A minibinder for the FilR1 middle domain-containing protein

The target was a methanogenesis regulatory protein from Methanosarcinaceae, annotated as containing a FilR1 middle domain.

Target sequence: MQSELIDVVFRSQKRRDLLLLLGEEPRTMEDIKVLLDVSPTAILPQIKRLTDSNLVIQKNGSYELTDMGEQVFKKARALVDVLTLVEKDNYWIEHDLGGIPQYLLDKIGEIKDCNLVKADPSQIFEPNTELLEYFASSRYLMVFSSFYRPEFLPLYSKLGRLESEVSLIFTESVLEKFLYNYEKKIRRLATMDNTELCVCKDGVKIAELIVSDRGMMISLFDSQGRFYHEYMYCSEPQAISWARELFDFYESRALRVDGEKSLDSFICTPESGAFSESLLLSLH

Starting binder: MDLVDVERLMRENPKYQPYFFQLLMGIDEDDEDPELSIIRFLKDHGIDVEEFKSDYRDFLERRYGR

The predicted pose of the binder on its target:
Amino acid sequence: MQSELIDVVFRSQKRRDLLLLLGEEPRTMEDIKVLLDVSPTAILPQIKRLTDSNLVIQKNGSYELTDMGEQVFKKARALVDVLTLVEKDNYWIEHDLGGIPQYLLDKIGEIKDCNLVKADPSQIFEPNTELLEYFASSRYLMVFSSFYRPEFLPLYSKLGRLESEVSLIFTESVLEKFLYNYEKKIRRLATMDNTELCVCKDGVKIAELIVSDRGMMISLFDSQGRFYHEYMYCSEPQAISWARELFDFYESRALRVDGEKSLDSFICTPESGAFSESLLLSLH
Amino acid sequence: MDLVDVERLMRENPKYQPYFFQLLMGIDEDDEDPELSIIRFLKDHGIDVEEFKSDYRDFLERRYGR
Repeated sequence: MQSELIDVVFRSQKRRDLLLLLGEEPRTMEDIKVLLDVSPTAILPQIKRLTDSNLVIQKNGSYELTDMGEQVFKKARALVDVLTLVEKDNYWIEHDLGGIPQYLLDKIGEIKDCNLVKADPSQIFEPNTELLEYFASSRYLMVFSSFYRPEFLPLYSKLGRLESEVSLIFTESVLEKFLYNYEKKIRRLATMDNTELCVCKDGVKIAELIVSDRGMMISLFDSQGRFYHEYMYCSEPQAISWARELFDFYESRALRVDGEKSLDSFICTPESGAFSESLLLSLH
Repeated sequence: MDLVDVERLMRENPKYQPYFFQLLMGIDEDDEDPELSIIRFLKDHGIDVEEFKSDYRDFLERRYGR
């Protein structure tokens, strides 16, 4: 190993934990002992390595990061968070991240605590009632979907009436299917006070995104554009905030449906043909 | 009884929260008689209808009537 600073920052779990602790705020030795559950004899050599490297400084019995220590810590934390996310699950390596804007990729470590939820092959034909039930108590619900999920439509309507805030973004093809099968309910949903409906172009590289006060869920396509009914789920506030920013990114680029006349543009006449023929070929 | 206020009660009151999702998805506001559907739901789940009505009145007082 040719770089001493790489080893100082990354080789020791105790030094990484200490840098994280000091990155939050300055700490006394008593703080460090309690928060890391260590003895002075175990931690003092680690502190010395950080102070010898000018990443940490001691002032009046309190330890803090130097200005350069803060910069090193921020970059090291970002890298460790991404490595944690990737090591926990191959999902992020195996899926297309192209639907995530760069500023959210830059902080993708904020969702490091996400867990992969896979569809049970023995239950593939059952409605996802567990997901519906989980989000039924949401005070706000923000949904982006590239998939036609008619079983969720009653939930959107009912939450809007229960004074929950509901924000929906559907791709054009999904909205067309909803209008073909549930025109009256979609028109009602589009005019409710607590509900917003937007539409975006097909071809977006996010399969689904759900954000609520209870948690976040994201589903992506694999590198070949395939979807396996798997999603990454997290209820930590940092992950919810990250997911909300992703939803806001797509909402700002989407067309808001303000009333029934906006929806009329998605009902094809026989001369245009594409919408009606596509729905008939779906055989659903 | 108003379906939306029943749904609010079940969402907010721990006594009724175990039944909230089933009520929410099982009774449509477009039903011909939502109140009959609510009463049938209560009976089907072993919920005392008169006790529920009392809790419902208390809920309405707290939320709307002081």

Every structure and every effect on binding described here was predicted by computation, not measured.

The first mutant changed the binder's leucine 24 to methionine and was predicted to leave binding about the same. Leu24, in the second helix, lay against the target's Lys158 and hydrogen-bonded to it through the backbone. Methionine kept both interactions and also reached the target's Ala136, with no evident benefit. The starting design remained the baseline.

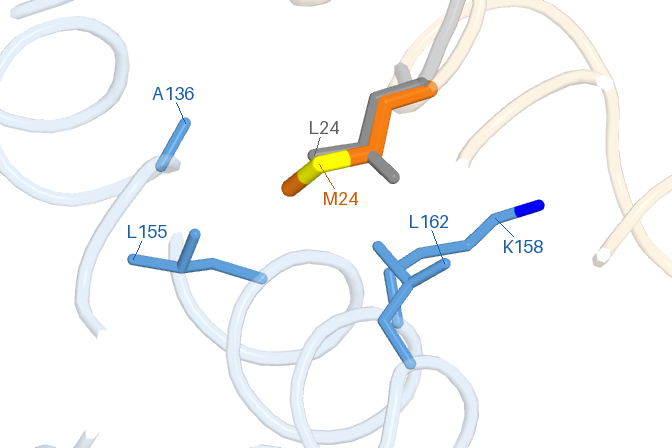
Leucine 24 to methionine near the target's Ala136, Leu155, Lys158 and Leu162, with the old side chain gray, the new one orange and target residues blue. Dashes in these pictures mark polar contacts in a single prediction; the discussion ignores those that don't recur across predictions.

Changing phenylalanine 20 to methionine, phenylalanine 21 to alanine, leucine 24 to alanine and arginine 63 to aspartate was expected to reduce affinity sharply. The phenylalanines had covered the target's Leu132, Glu133, Ala136 and Leu162, and Arg63, in the fourth helix, had paired with its Glu163. The mutant could not be placed reliably on the target. Lost hydrophobic bulk and the reversed charge could both have contributed.

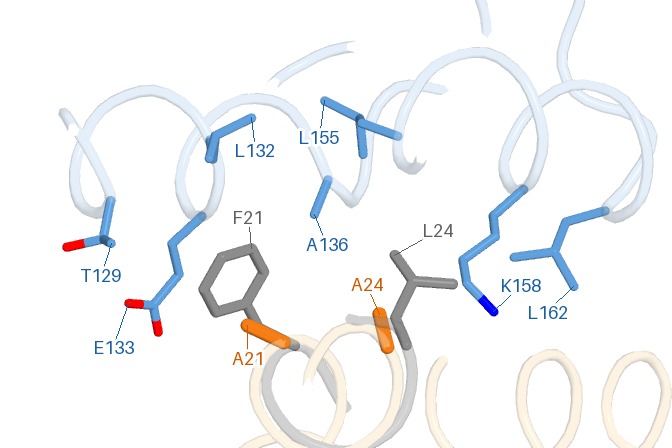
Phenylalanine 21 and leucine 24 to alanine, overlaid on the earlier pose, near the target's Leu132, Ala136 and Lys158.

Aspartate 28 to tyrosine was predicted to impair binding. Asp28, in the loop after the binder's second helix, had formed a salt bridge with the target's Lys185. A neutral aromatic ring cannot replace that charge pairing, which may explain the loss, although the mutant's position on the target was uncertain.

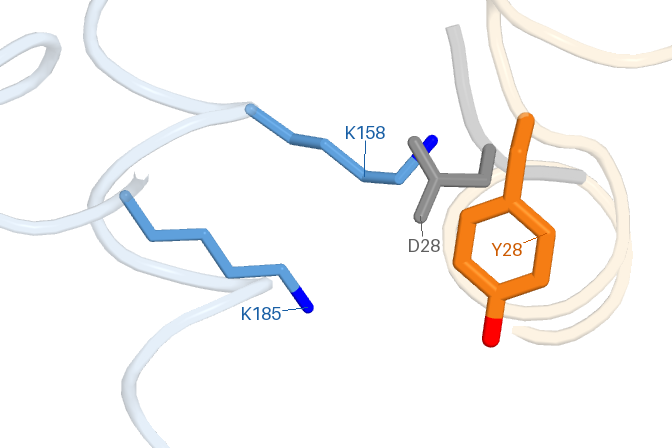
Aspartate 28 to tyrosine beside the target's Lys158 and Lys185.

Valine 6 to alanine, in the first helix, was predicted to boost binding and became the baseline. Neither residue touched the target consistently, and the binder's neighboring Glu7 stopped resting on the target's Leu162, so the contacts did not explain the gain. Alanine favors helices more than valine does and may have steadied this one.

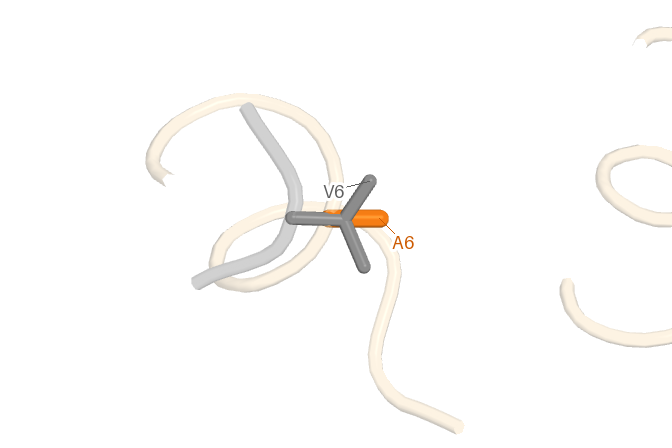
Valine 6 to alanine, with no target residue close enough to be drawn.

A mutant combining phenylalanine 21 to tyrosine, leucine 24 to histidine, methionine 25 to phenylalanine and aspartate 30 to glutamate was predicted to bind far more weakly. No dependable binding arrangement emerged. The changes added polar groups where Phe21 and Leu24 had met the target, put a rigid ring where Met25 had touched its Pro154 and Leu155, and lengthened the acid paired with its Arg188. Their effects could not be separated.

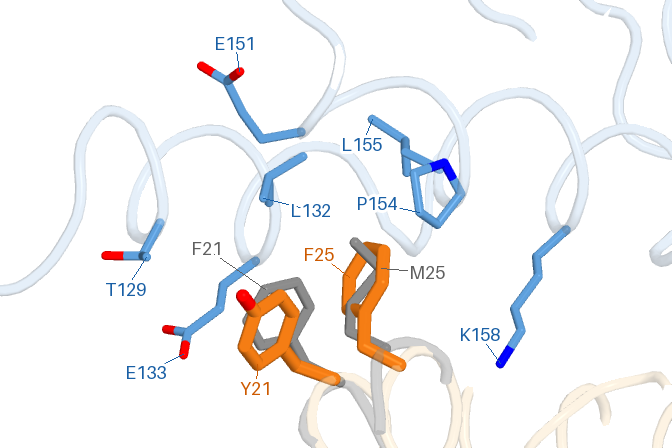
Methionine 25 to phenylalanine and phenylalanine 21 to tyrosine near the target's Leu132, Glu133, Pro154 and Leu155.

On its own, phenylalanine 21 to arginine was predicted to diminish binding greatly. The ring had sat on the target's Leu132, Glu133 and Ala136. Arginine might in principle have paired with Glu133, but the model found no convincing complex, suggesting that this patch needed nonpolar cover more than an opposite charge.

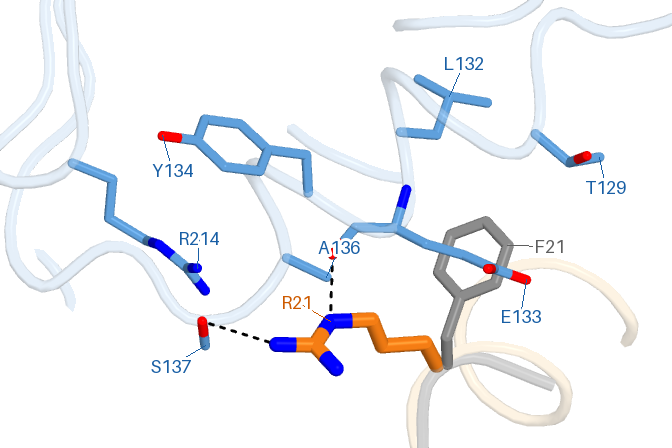
Phenylalanine 21 to arginine near the target's Leu132, Glu133 and Ala136.

Aspartate 30 to tryptophan was expected to reduce affinity. Tryptophan lay against the target's Lys185 and Arg188, but the salt bridge from this loop position to Arg188 disappeared, as did the one from the binder's Asp28 to Lys185. Contact with a large ring appeared to be a poor substitute for charge on this basic surface.

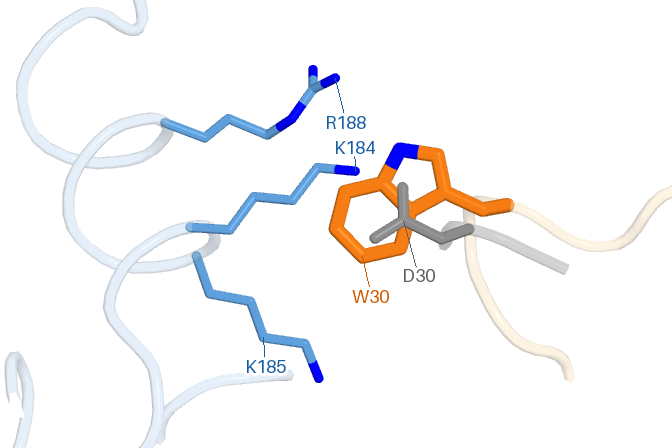
Aspartate 30 to tryptophan beside the target's Lys184, Lys185 and Arg188.

With phenylalanine 21 changed to tryptophan, the binder was predicted to bind much more weakly. Tryptophan touched the same target residues, Leu132, Glu133 and Ala136, while the binder's Asp28 lost its salt bridge to Lys185. The contacts hardly accounted for so large a drop, though the bigger ring may have fitted poorly and shifted the binder.

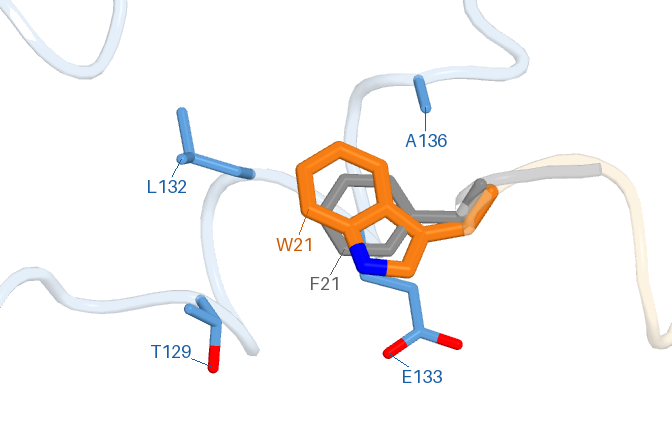
Phenylalanine 21 to tryptophan against the target's Thr129, Leu132, Glu133 and Ala136.

Leucine 24 to glutamate was predicted to impair binding severely, and the binder no longer had a well-defined position. Although leucine's partner on the target, Lys158, was positively charged, much of a lysine side chain is hydrocarbon. Glutamate probably put a charge where a nonpolar surface was needed.

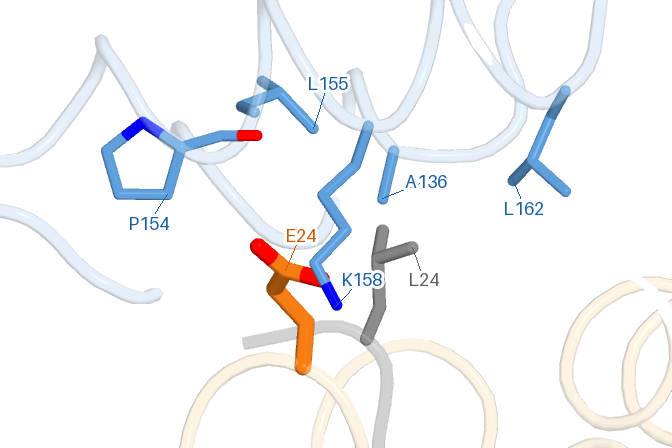
Leucine 24 to glutamate, overlaid on the earlier pose, near the target's Leu155, Lys158 and Leu162.

The next mutant changed alanine 6 back to valine, glutamate 29 to aspartate, histidine 45 to arginine and lysine 53 to alanine, and was predicted to diminish binding. In the loop, Glu29 had formed salt bridges with the target's Arg161 and Arg188. The shorter aspartate kept Arg161 but exchanged Arg188 for Lys158. The other changed positions had no regular contact with the target. Undoing the earlier gain at position 6 could have mattered as much as the shorter acid.

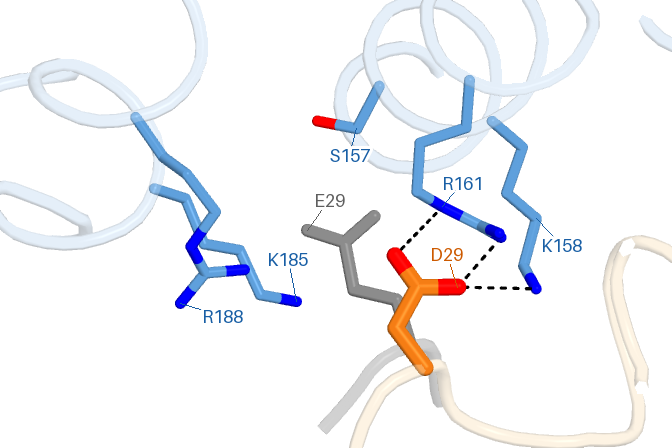
Glutamate 29 to aspartate among the target's Lys158, Arg161 and Arg188.

Together, valine 4 to isoleucine, glutamine 22 to asparagine, leucine 24 to methionine and glutamate 32 to proline were expected to enhance affinity, and all were carried into the baseline. Ile4 rested on the target's Arg161 as valine had. Met24 kept the interactions with the target's Lys158 and extended to Ala136, Leu155 and Leu159, while the binder's Glu29 lost its salt bridge to Arg161. Positions 22 and 32 made no lasting target contact. The broader packing may have helped, but methionine alone had made no difference earlier, so no single change could be credited.

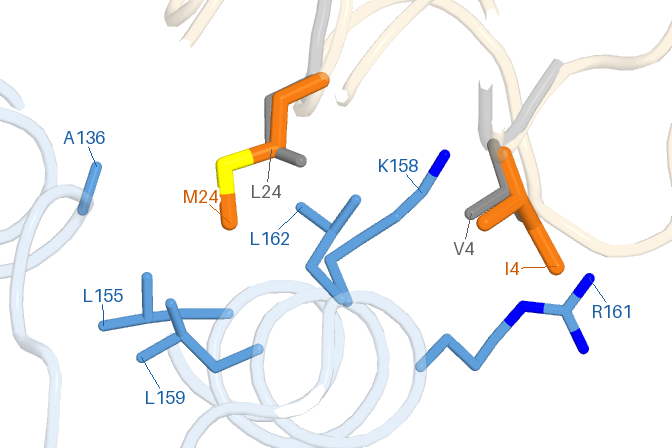
Leucine 24 to methionine and valine 4 to isoleucine near the target's Ala136, Leu155, Lys158, Leu159 and Arg161.

A large loss of affinity was predicted for methionine 25 to tryptophan, isoleucine 27 to glutamine, glutamate 29 to glutamine and aspartate 30 to tyrosine in combination. Met25 had touched the target's Pro154, the Ile27 backbone had bonded to its Lys158, and the acids had paired with its Arg188 and, for Asp30, Lys184. The mutant's placement was unreliable. Removing negative charge while adding bulk was a plausible cause.

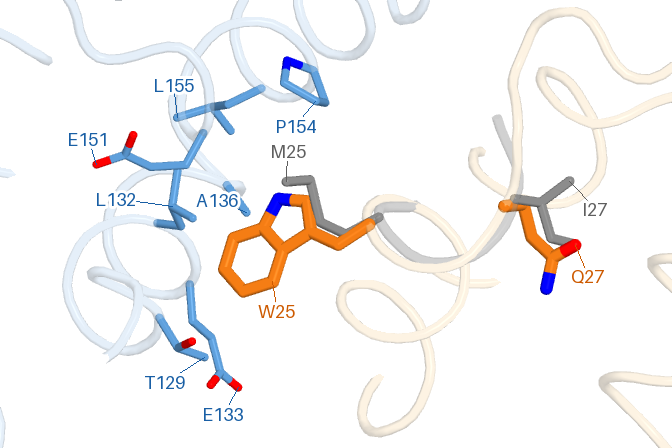
Methionine 25 to tryptophan and isoleucine 27 to glutamine, overlaid on the earlier pose, near the target's Leu132, Pro154 and Leu155.

Glutamate 7 to leucine was predicted to improve binding and was adopted as the baseline. This first-helix position gave up a salt bridge with the target's Lys158 but stayed against Leu162, for which leucine was probably the better partner. Elsewhere, the binder's Met25 reached Leu132 and its Phe21 left Thr129. Its Glu29 stopped lying against Arg161 but regained their salt bridge.

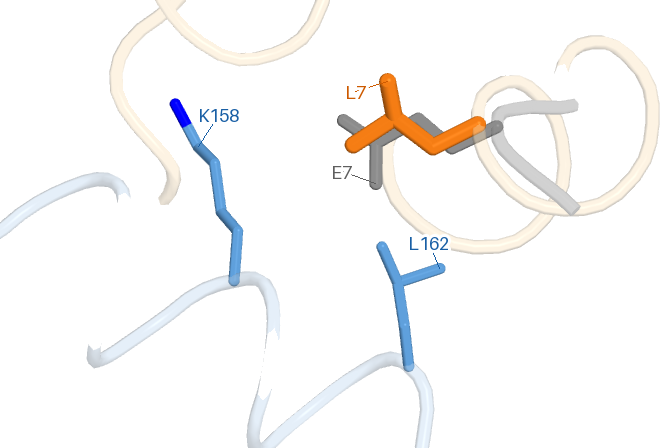
Glutamate 7 to leucine beside the target's Lys158 and Leu162.

The mutant with methionine 24 changed to glutamine was predicted to bind more weakly. Glutamine kept the interactions with the target's Lys158 and added a hydrogen bond to the backbone of Ala136, but lost touch with Leu159. As with glutamate, a polar group seemed to cost more here than it returned.

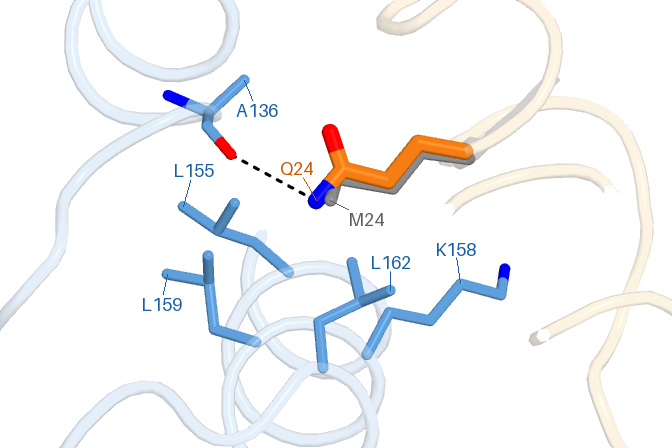
Methionine 24 to glutamine near the target's Ala136, Lys158 and Leu159.

Aspartate 28 to glycine was expected to reduce affinity. The salt bridge with the target's Lys185 gave way to a glancing contact with Lys158, and the binder's Asp30 lost its pairing with Lys184. Since both glycine and tyrosine fared worse, the missing charge was a likelier cause than size.

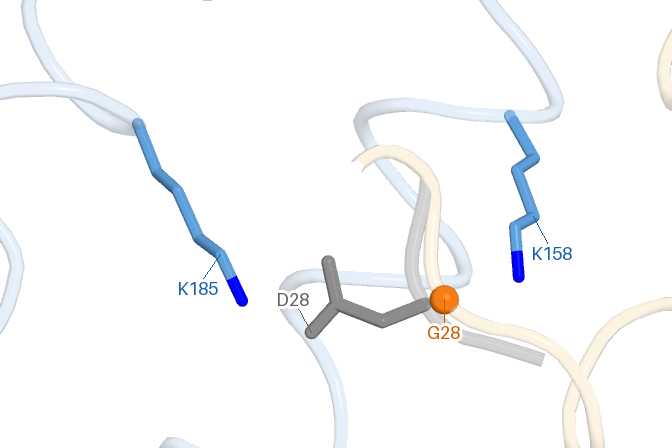
Aspartate 28 to glycine near the target's Lys158 and Lys185.

Changing isoleucine 4 to tyrosine, phenylalanine 20 to tryptophan, phenylalanine 21 to asparagine and aspartate 30 to glutamine was predicted to impair binding greatly. On the target, Tyr4 spread from Arg161 onto Lys158 and Leu162, and Trp20 exchanged Ala136 for Ser137. Asn21 replaced the ring's packing with a hydrogen bond to the Glu133 backbone, and Gln30 lost the salt bridges to Lys184, Lys185 and Arg188. The binder's Asp28 and Glu29 also lost pairings. The changes at 21 and 30 were likely contributors, given the earlier single mutants.

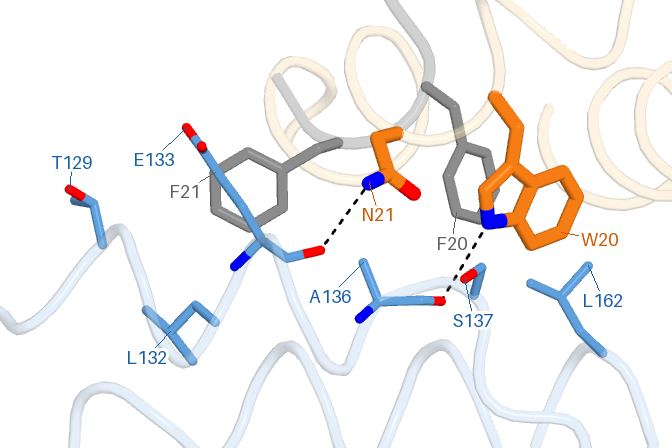
Phenylalanine 21 to asparagine and phenylalanine 20 to tryptophan near the target's Glu133, Ala136, Ser137 and Leu162.

The best design was the baseline reached with glutamate 7 to leucine, carrying Ile4, Ala6, Leu7, Asn22, Met24 and Pro32. It was predicted to bind far more tightly than the starting binder, with a confidently modelled interface.

Final binder: MDLIDALRLMRENPKYQPYFFNLMMGIDEDDPDPELSIIRFLKDHGIDVEEFKSDYRDFLERRYGR

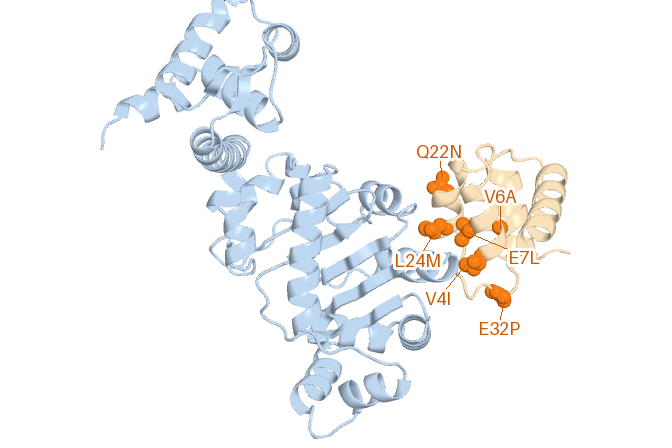
The final complex, with the target pale blue, the binder pale orange and side chains that differ from the start as orange spheres.

The predictions favored a binder with a hydrophobic second helix followed by an acidic loop. Phe20, Phe21, Met24 and Met25 covered the target's Leu132, Ala136, Pro154, Lys158, Leu159 and Leu162. Position 21 did best as phenylalanine and position 24 as methionine or leucine. The first helix benefited from leucine at 7, against the target's Leu162, and alanine at 6. In the loop, Asp28, Glu29 and Asp30 supplied negative charge to the target's Arg161, Lys184, Lys185 and Arg188. The binder's Arg8 and Arg63 paired with the target's Glu163, and its Arg8 and Arg11 bonded to the target backbone, though none of these arginines was changed alone. The predictions argued against a charged or larger side chain at 21, polar groups at 24, and giving up the loop's acids, even for additional packing.